The binder covers a largely acidic face of a HicB-like antitoxin domain from Gammaproteobacteria, made up of several strands, a helix and neighbouring loops. It is a 79-residue minibinder that meets this surface with its second and third helices. All structures and binding effects described here are computed, not measured.

Target sequence: MSIQYKALITLEEDGRFFVQFPTINEAFTEGQSFKEALFNAQEVLDLSLEGRLEDGLEIPAPDQAKSVENEYFITPAASIQSALLIHFNRGKQSLIELANILEVPAQEIESPKHDMTLIRLEKIARMMGKKLMVDFA

Starting binder: MEKKFRKLLWKLKRSDRKAHIYIAYKFGKLFRKFGASYEDIKELLTLFRKGNIEEFLELLSEILEEKGIDYEIVFKEIF

Predicted starting complex, target first:
């Protein structure tokens, strides 16, 4: 499962690149260049996903197929990716159950603000019947 | 309230890139709660970035009146 979301990035008449996320309706930004817009897109995506996790709001499923012009895949920061991998792979399994087995507070399981070691993430993956795969894209 | 809000918007307009991203996120979060259209949010952010603070406040006022929302709520959520 790739943790990524489509950003729609369009060049406006004033020369800026405007960024919006079709599935994350609070996430907007812009850049004076395409490269700046991509960088800012990741920052606002991180803010939005972190905020939704903190507030217990719905997290849309990650985007998989690029099919429309001006759409670009944006990958959130690694801490957000880790939190979302747990979120989506635990399904209906409660955070309280995972926290009890791991002997940690429940708020640490899906929080991108708490440090997550690779050893701990691997243990969580095994508890969900998954294998943790690490890669550089 | 509008005068104080205007002063804070001018301060934020002069701030760095991260502050602008954070403010846009806060407005987006607020308007998601109230169901504003993508087009309205895009126009608000365009006006803010261009420094058209008066037009920004006019559009913001129209949206808030349509949704029955007080400026004080916006102020508390943004600041």
């Amino acid at each position: 499962m790739s943790i990524q979301y489509k950003a729609l990035i369009t060049l406006e008449e004033d020369g800026r690149f405007f960024v919006q996320f079709p599935t994350i309706n609070e996430a907007f930004t812009e850049g004076q260049s395409f490269k700046e817009a991509l960088f800012n897109a990741q920052e606002v995506l991180d803010l939005s996903l972190e905020g939704r996790l903190e507030d217990g709001l719905e997290i849309p499923a990650p985007d998989q197929a690029k099919s429309v012009e001006n759409e670009y895949f944006i990958t959130p920061a690694a801490s957000i990716q880790s939190a979302l991998l747990i979120h989506f792979n635990r399904g209906k399994q409660s955070l309280i159950e995972l926290a009890n087995i791991l002997e940690v507070p429940a708020q640490e399981i899906e929080s991108p603000k708490h440090d997550m070691t690779l050893i701990r993430l691997e243990k969580i993956a095994r508890m969900m019947g998954k294998k943790l795969m690490v890669d550089f894209a | 309230m509008e005068k104080k809000f205007r002063k804070l918007l001018w301060k934020l307009k002069r701030s760095d890139r991260k502050a602008h991203i954070y403010i846009a996120y806060k407005f987006g979060k607020l308007f998601r709660k109230f169901g504003a259209s993508y087009e309205d949010i895009k126009e608000l952010l365009t006006l803010f970035r261009k420094g058209n603070i008066e037009e920004f406040l006019e559009l913001l006022s129209e949206i808030l009146e349509e949704k029955g929302i007080d400026y004080e709520i916006v102020f508390k959520e943004i600041f």

Each variant is compared with its parent, the best design up to that point. Substitutions always refer to the binder.

Problem. In binder helix 2, Ile21 rests against target Asn40, Glu43 and Val44, while Ala24 grazes target Glu26 and Phe28. What does I21V/A24H do?

Solution. Predicted affinity increases, and this variant becomes the parent. Val21 keeps the same partners, while His24 reaches target Thr29 and Glu30, hydrogen-bonding to the threonine. That added bond may help, although the pair does not separate the two contributions.

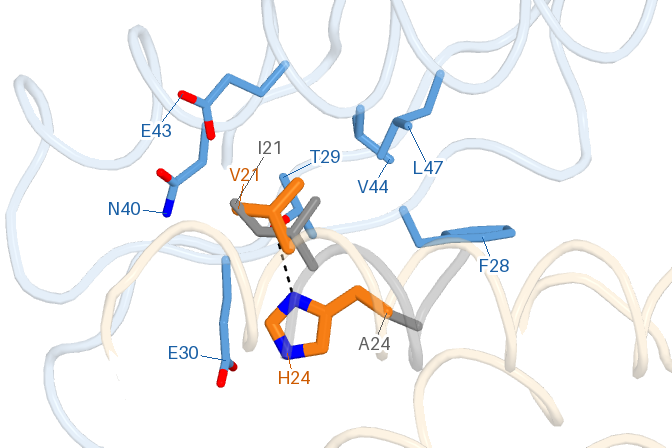
I21V/A24H near target Thr29, Glu30, Asn40, Glu43 and Val44, with old side chains gray, new ones orange and target residues blue. Here and below, any dashes link polar atoms that lie close in one sampled model; some don't hold up in repeat predictions, and the text doesn't count them.

Problem. Binder Tyr38, in helix 3, hydrogen-bonds to the backbone of target Pro22 and touches Asn25 and Phe28. How does Y38F fare?

Solution. Predicted affinity is essentially unchanged, so the parent stays. Phe38 contacts target Phe18 and Gln20 instead, perhaps compensating for the lost hydroxyl.

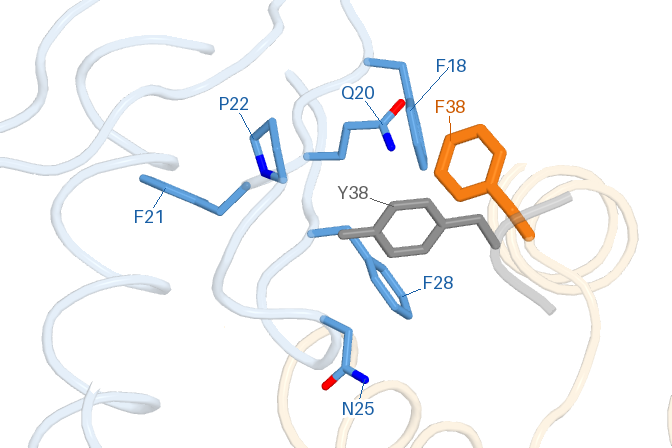
Y38F among target Phe18, Gln20, Pro22, Asn25 and Phe28.

Problem. Binder Arg17, in helix 2, touches target Glu36, hydrogen-bonds to Asn40 and forms a salt bridge with Glu43. Binder Tyr25 lies against target Glu26, Leu47 and Ser48. What follows from R17Y/Y25H?

Solution. The modelled interface deteriorates sharply. Tyr17 meets target Phe39 and Glu43 but makes neither polar bond, while His25 gains a hydrogen bond to target Ser48 and leaves Glu26. The lost charge, the smaller ring or both could be responsible.

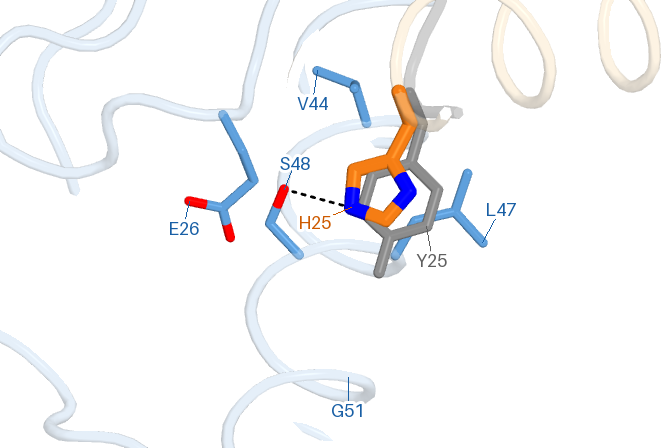
Y25H beside target Glu26, Val44, Leu47 and Ser48.

Problem. Binder Arg17 engages target Glu36, Asn40 and Glu43. Further along helix 2, Arg32 touches target Asn25 and Glu26, hydrogen-bonding to the asparagine's backbone. What about R17K/R32H?

Solution. This variant is predicted to bind worse. Lys17 pairs with target Glu36 but abandons Asn40 and Glu43, and His32 keeps its neighbours without the hydrogen bond. Lysine may be unable to bridge two partners as arginine's broad guanidinium group does.

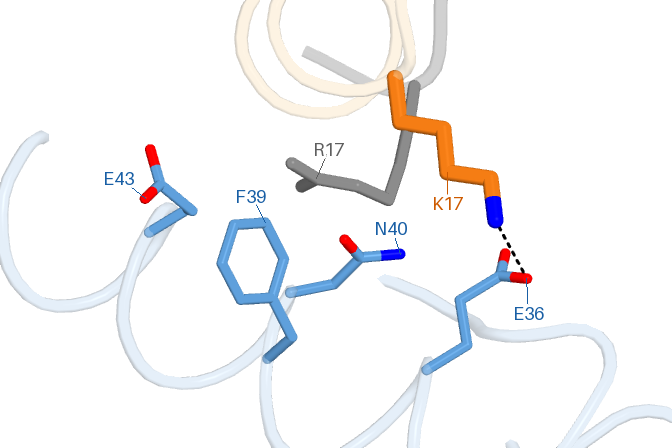
R17K with target Glu36, Phe39, Asn40 and Glu43.

Problem. Binder Arg32 bonds to the backbone of target Asn25, and Leu45, in binder helix 3, touches target Phe18. How does R32H/L45M compare?

Solution. Predicted affinity holds about level, and the parent is retained. His32 again lacks the bond, while Met45 reaches target Phe18 and Phe28. This points to R17K as the previous variant's liability, unless methionine masks a cost here.

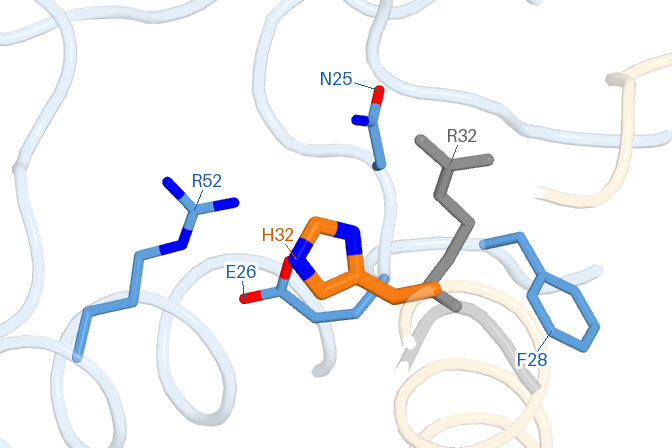
R32H near target Asn25, Glu26 and Arg52.

Problem. Binder His24 hydrogen-bonds to target Thr29 and leans on Glu30. What is the effect of H24R?

Solution. Predicted affinity decreases. Arg24 forms a salt bridge with target Glu30 but gives up the Thr29 bond. A compact polar ring seems to suit this strand better than a long, flexible cation.

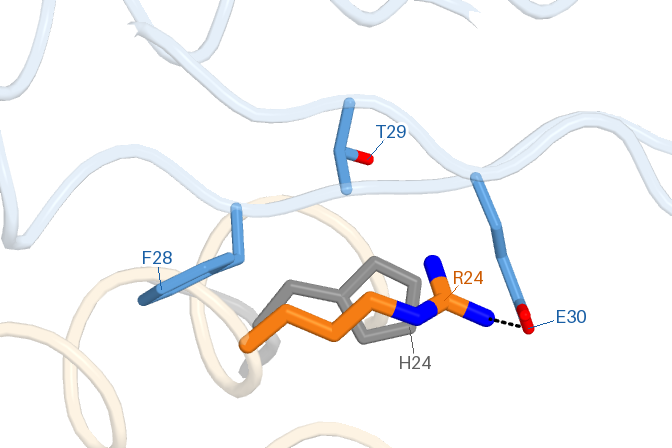
H24R against target Phe28, Thr29 and Glu30.

Problem. In binder helix 2, Lys18 touches target Glu43, and Tyr25 covers target Glu26, Leu47 and Ser48. What happens with K18M/Y25M?

Solution. The variant is predicted to bind far worse. It cannot be placed reliably on the target, so its contacts are unknown. Both large setbacks so far remove Tyr25, suggesting that its broad ring matters, though neither isolates it.

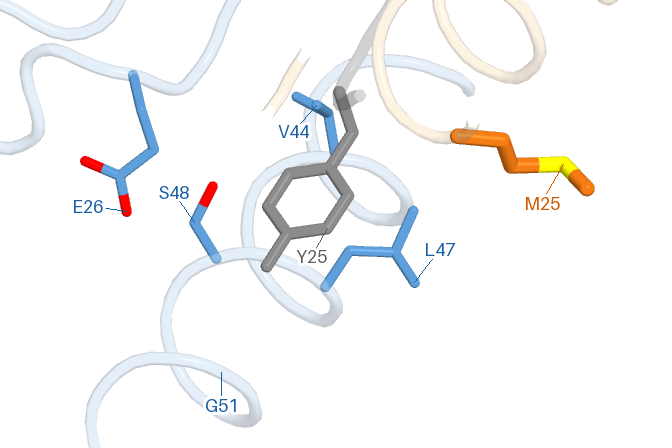
Y25M, laid onto the parent's pose, near target Glu26, Leu47 and Ser48.

Problem. Binder His24 bonds to target Thr29. Arg49, in binder helix 3, forms salt bridges with target Asp14 and Glu30 while lying against the like-charged Arg16. What does H24R/R49Y do?

Solution. The modelled interface deteriorates. Arg24 again trades its hydrogen bond for a salt bridge with target Glu30, and Tyr49 finds no lasting partner. Since H24R is unfavorable alone, the cost of losing Arg49 remains uncertain.

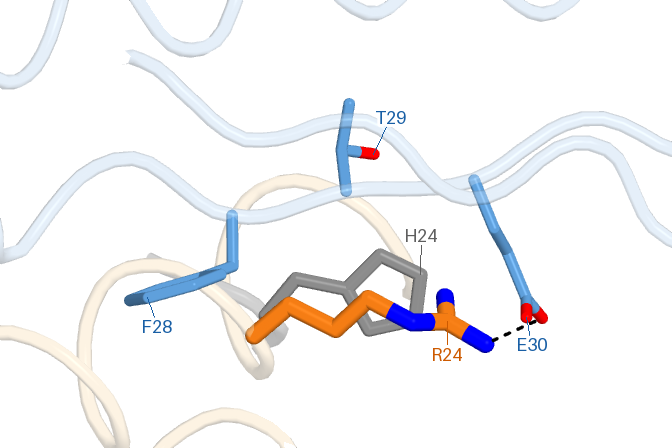
H24R beside target Thr29 and Glu30.

Problem. Binder Gly28, in helix 2, only brushes target Glu26 and Phe28. How does adding a methyl group with G28A play out?

Solution. Predicted affinity falls. Ala28 contacts both target residues, but binder His24 loses its hold on target Thr29. Although alanine generally stabilizes helices, here it may prevent the helix from sitting close.

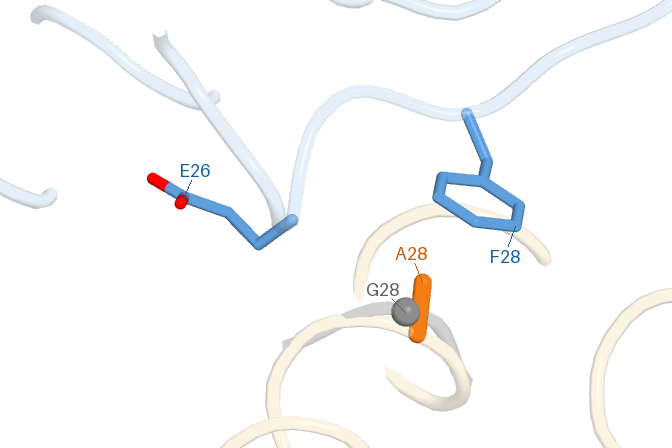
G28A facing target Glu26 and Phe28.

Problem. Binder Phe31, in helix 2, has no persistent target contact, and Arg32 bonds to the backbone of target Asn25 and touches Glu26. What comes of F31N/R32Q?

Solution. The modelled interface improves, making this the new parent. Gln32 hydrogen-bonds to target Glu26, while Asn31 lightly brushes target Asn25 and Phe28. Neutral amides may suit this polar loop, with positively charged target Arg52 nearby, but neither substitution can be credited alone.

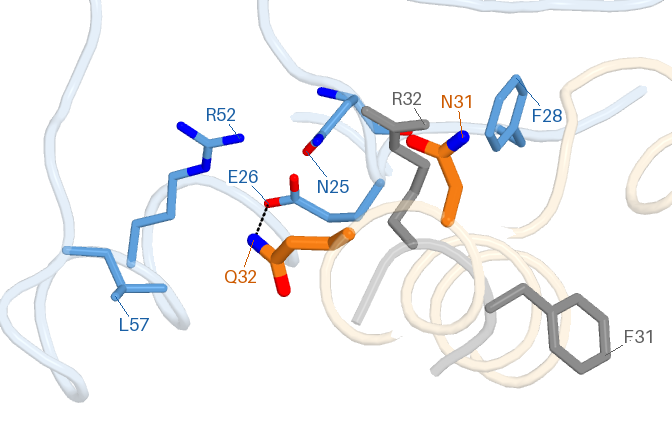
F31N/R32Q near target Asn25, Glu26, Phe28 and Arg52.

Problem. Binder Lys42, in helix 3, lies along target Phe18 and forms a salt bridge with Glu12. What is expected of K42Q?

Solution. It is predicted to bind worse. Gln42 merely skims target Arg16, Phe18 and Phe28. Lysine probably serves twice, with its hydrocarbon stem on the ring and its charged tip at the carboxylate.

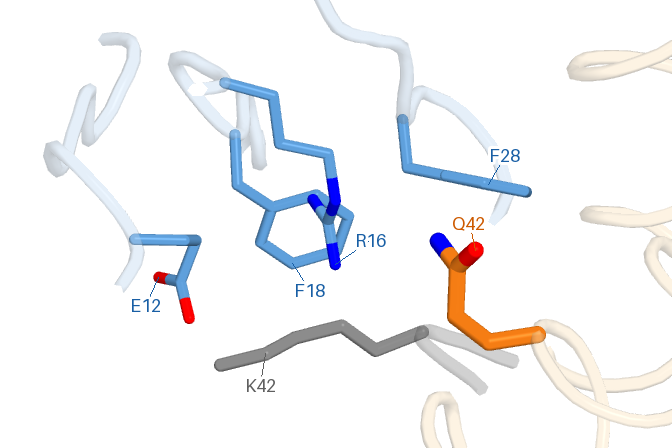
K42Q with target Glu12, Arg16, Phe18 and Phe28.

Problem. Binder His24 bonds to target Thr29, and binder Arg49 pairs with target Asp14 and Glu30. How does H24L/R49Y fare?

Solution. Predicted affinity decreases. Leu24 stays against target Thr29 and Glu30, but its side chain cannot hydrogen-bond. Tyr49 bonds to target Glu30 without replacing either salt bridge. Either polar loss could explain the decline.

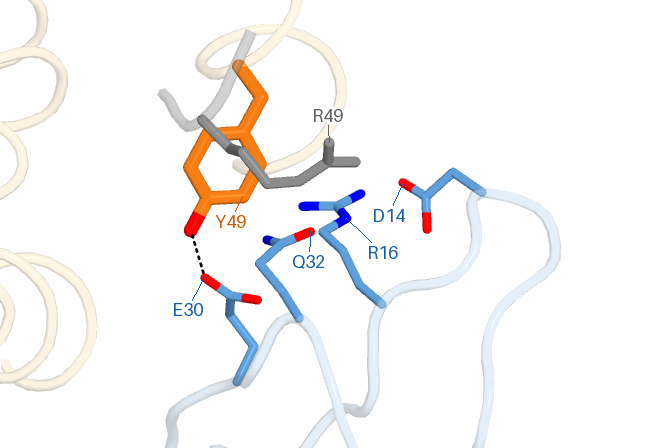
R49Y near target Asp14, Arg16 and Glu30.

Problem. Binder Gly28 skims target Asn25, Glu26 and Phe28, and binder Gln32 hydrogen-bonds to target Glu26. What does G28S/Q32A bring?

Solution. Predicted affinity drops steeply, and no dependable binding arrangement emerges. Serine may crowd the site, as alanine seemed to, while Ala32 lacks the amide that bonded to target Glu26. Their shares cannot be separated.

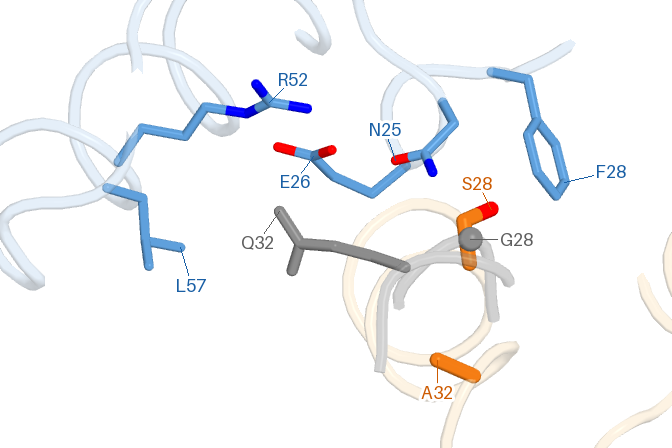
G28S/Q32A with target Asn25, Glu26 and Phe28.

Problem. Binder Lys29, in helix 2, now makes only glancing contact with target Glu26. What does K29R do?

Solution. The variant is predicted to bind about as well as the parent, which is kept. Arg29 forms a salt bridge with target Asp55, but such pairs can yield little once the costs of shedding water and losing flexibility are paid.

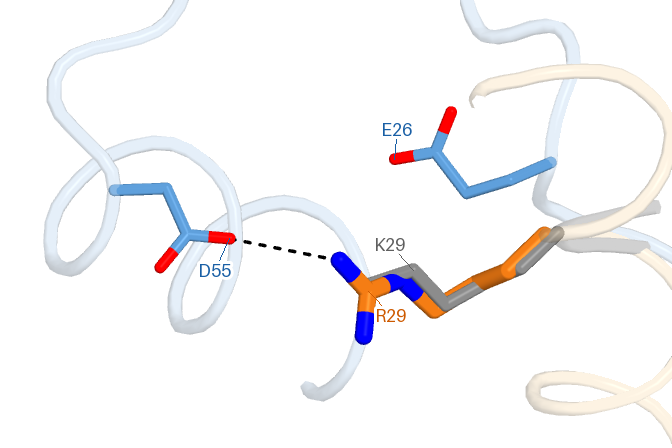
K29R near target Glu26 and Asp55.

Problem. Binder Val21 sits against Asn40, Glu43 and Val44 on the target helix. What happens when V21I restores the original residue?

Solution. The modelled interface deteriorates. Ile21 has the same partners, though binder Arg17 loses touch with target Glu36. The extra carbon may fit less comfortably, which suggests that valine contributed to the first variant's gain.

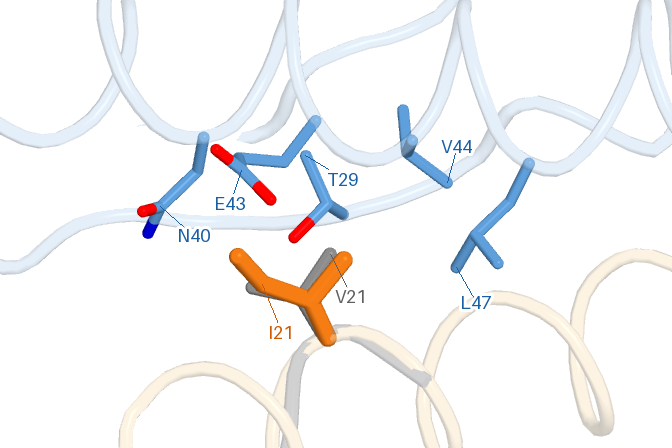
V21I against target Asn40, Glu43 and Val44.

Problem. In the current parent, binder Tyr38 rests on target Phe28 without its earlier hydrogen bond. How does Y38V compare?

Solution. This variant is predicted to bind better and becomes the parent. Val38 still touches target Phe28, so the contacts do not explain the gain. A compact side chain may simply be easier to accommodate than a ring.

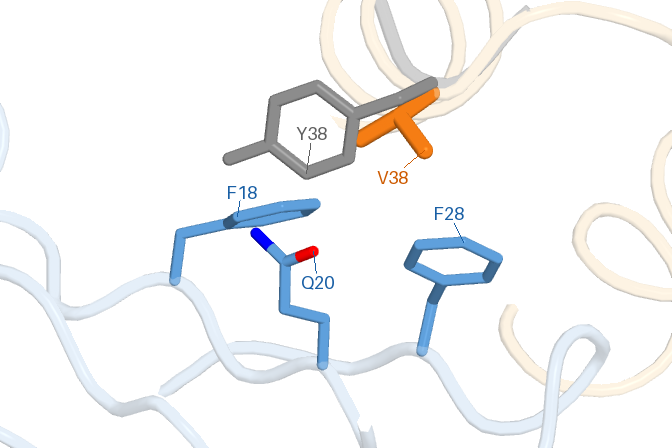
Y38V near target Phe18, Gln20 and Phe28.

Problem. Binder Leu45 now touches target Phe18 and Thr29. What is the result of L45I?

Solution. Predicted affinity increases, and the substitution is kept. Ile45 lies against target Phe28 and Glu30 instead. Binder Arg49 settles against target Glu30, and binder Asn31 gains a hydrogen bond to the backbone of target Asn25. Branching nearer the main chain may seat the binder more snugly.

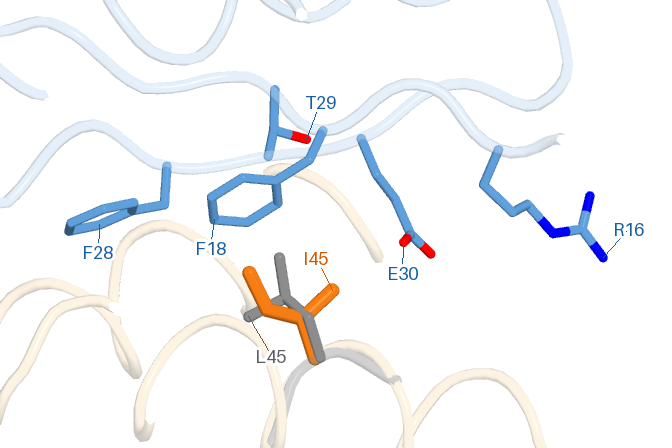
L45I among target Phe18, Phe28, Thr29 and Glu30.

The best design carries I21V/A24H/F31N/R32Q/Y38V/L45I. Its interface is modelled with confidence, and it is predicted to bind far better than the starting binder.

Final binder: MEKKFRKLLWKLKRSDRKAHVYIHYKFGKLNQKFGASVEDIKELITLFRKGNIEEFLELLSEILEEKGIDYEIVFKEIF

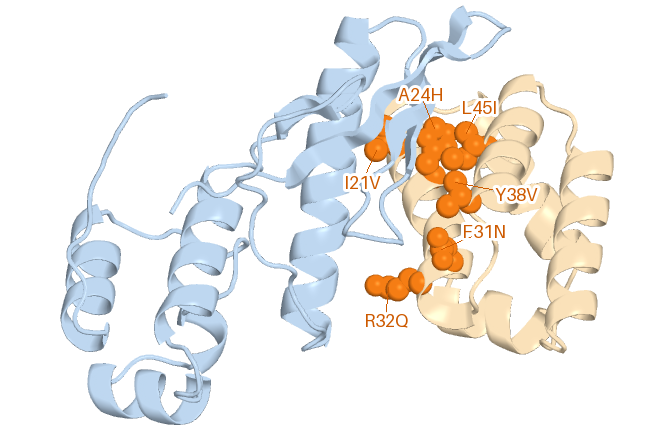
The final complex, with the target pale blue, the binder pale orange and side chains that differ from the start shown as orange spheres.

Against the target helix, the predictions favor binder Arg17 for Asn40 and Glu43, a small valine at 21, and probably Tyr25 over Leu47 and Ser48. Along the target's central strand and adjoining loop, they favor His24 bonded to Thr29, no side chain at 28, and the amide pair Asn31 and Gln32 for Asn25 and Glu26. From binder helix 3, branched aliphatic residues (Val38, Ile41 and Ile45) cover target Phe28. Beside them, positive charges meet target acids: Lys42 pairs with Glu12, and Arg49, on less direct evidence, with Asp14 and Glu30.

The predictions argue against added bulk at binder positions 21 and 28, and against removing the polar bonds at 17, 24 and 42. Extra salt bridges from positions 24 and 29 bring no predicted gain, so even on this acidic surface, a new charge pair appears less valuable than a close fit.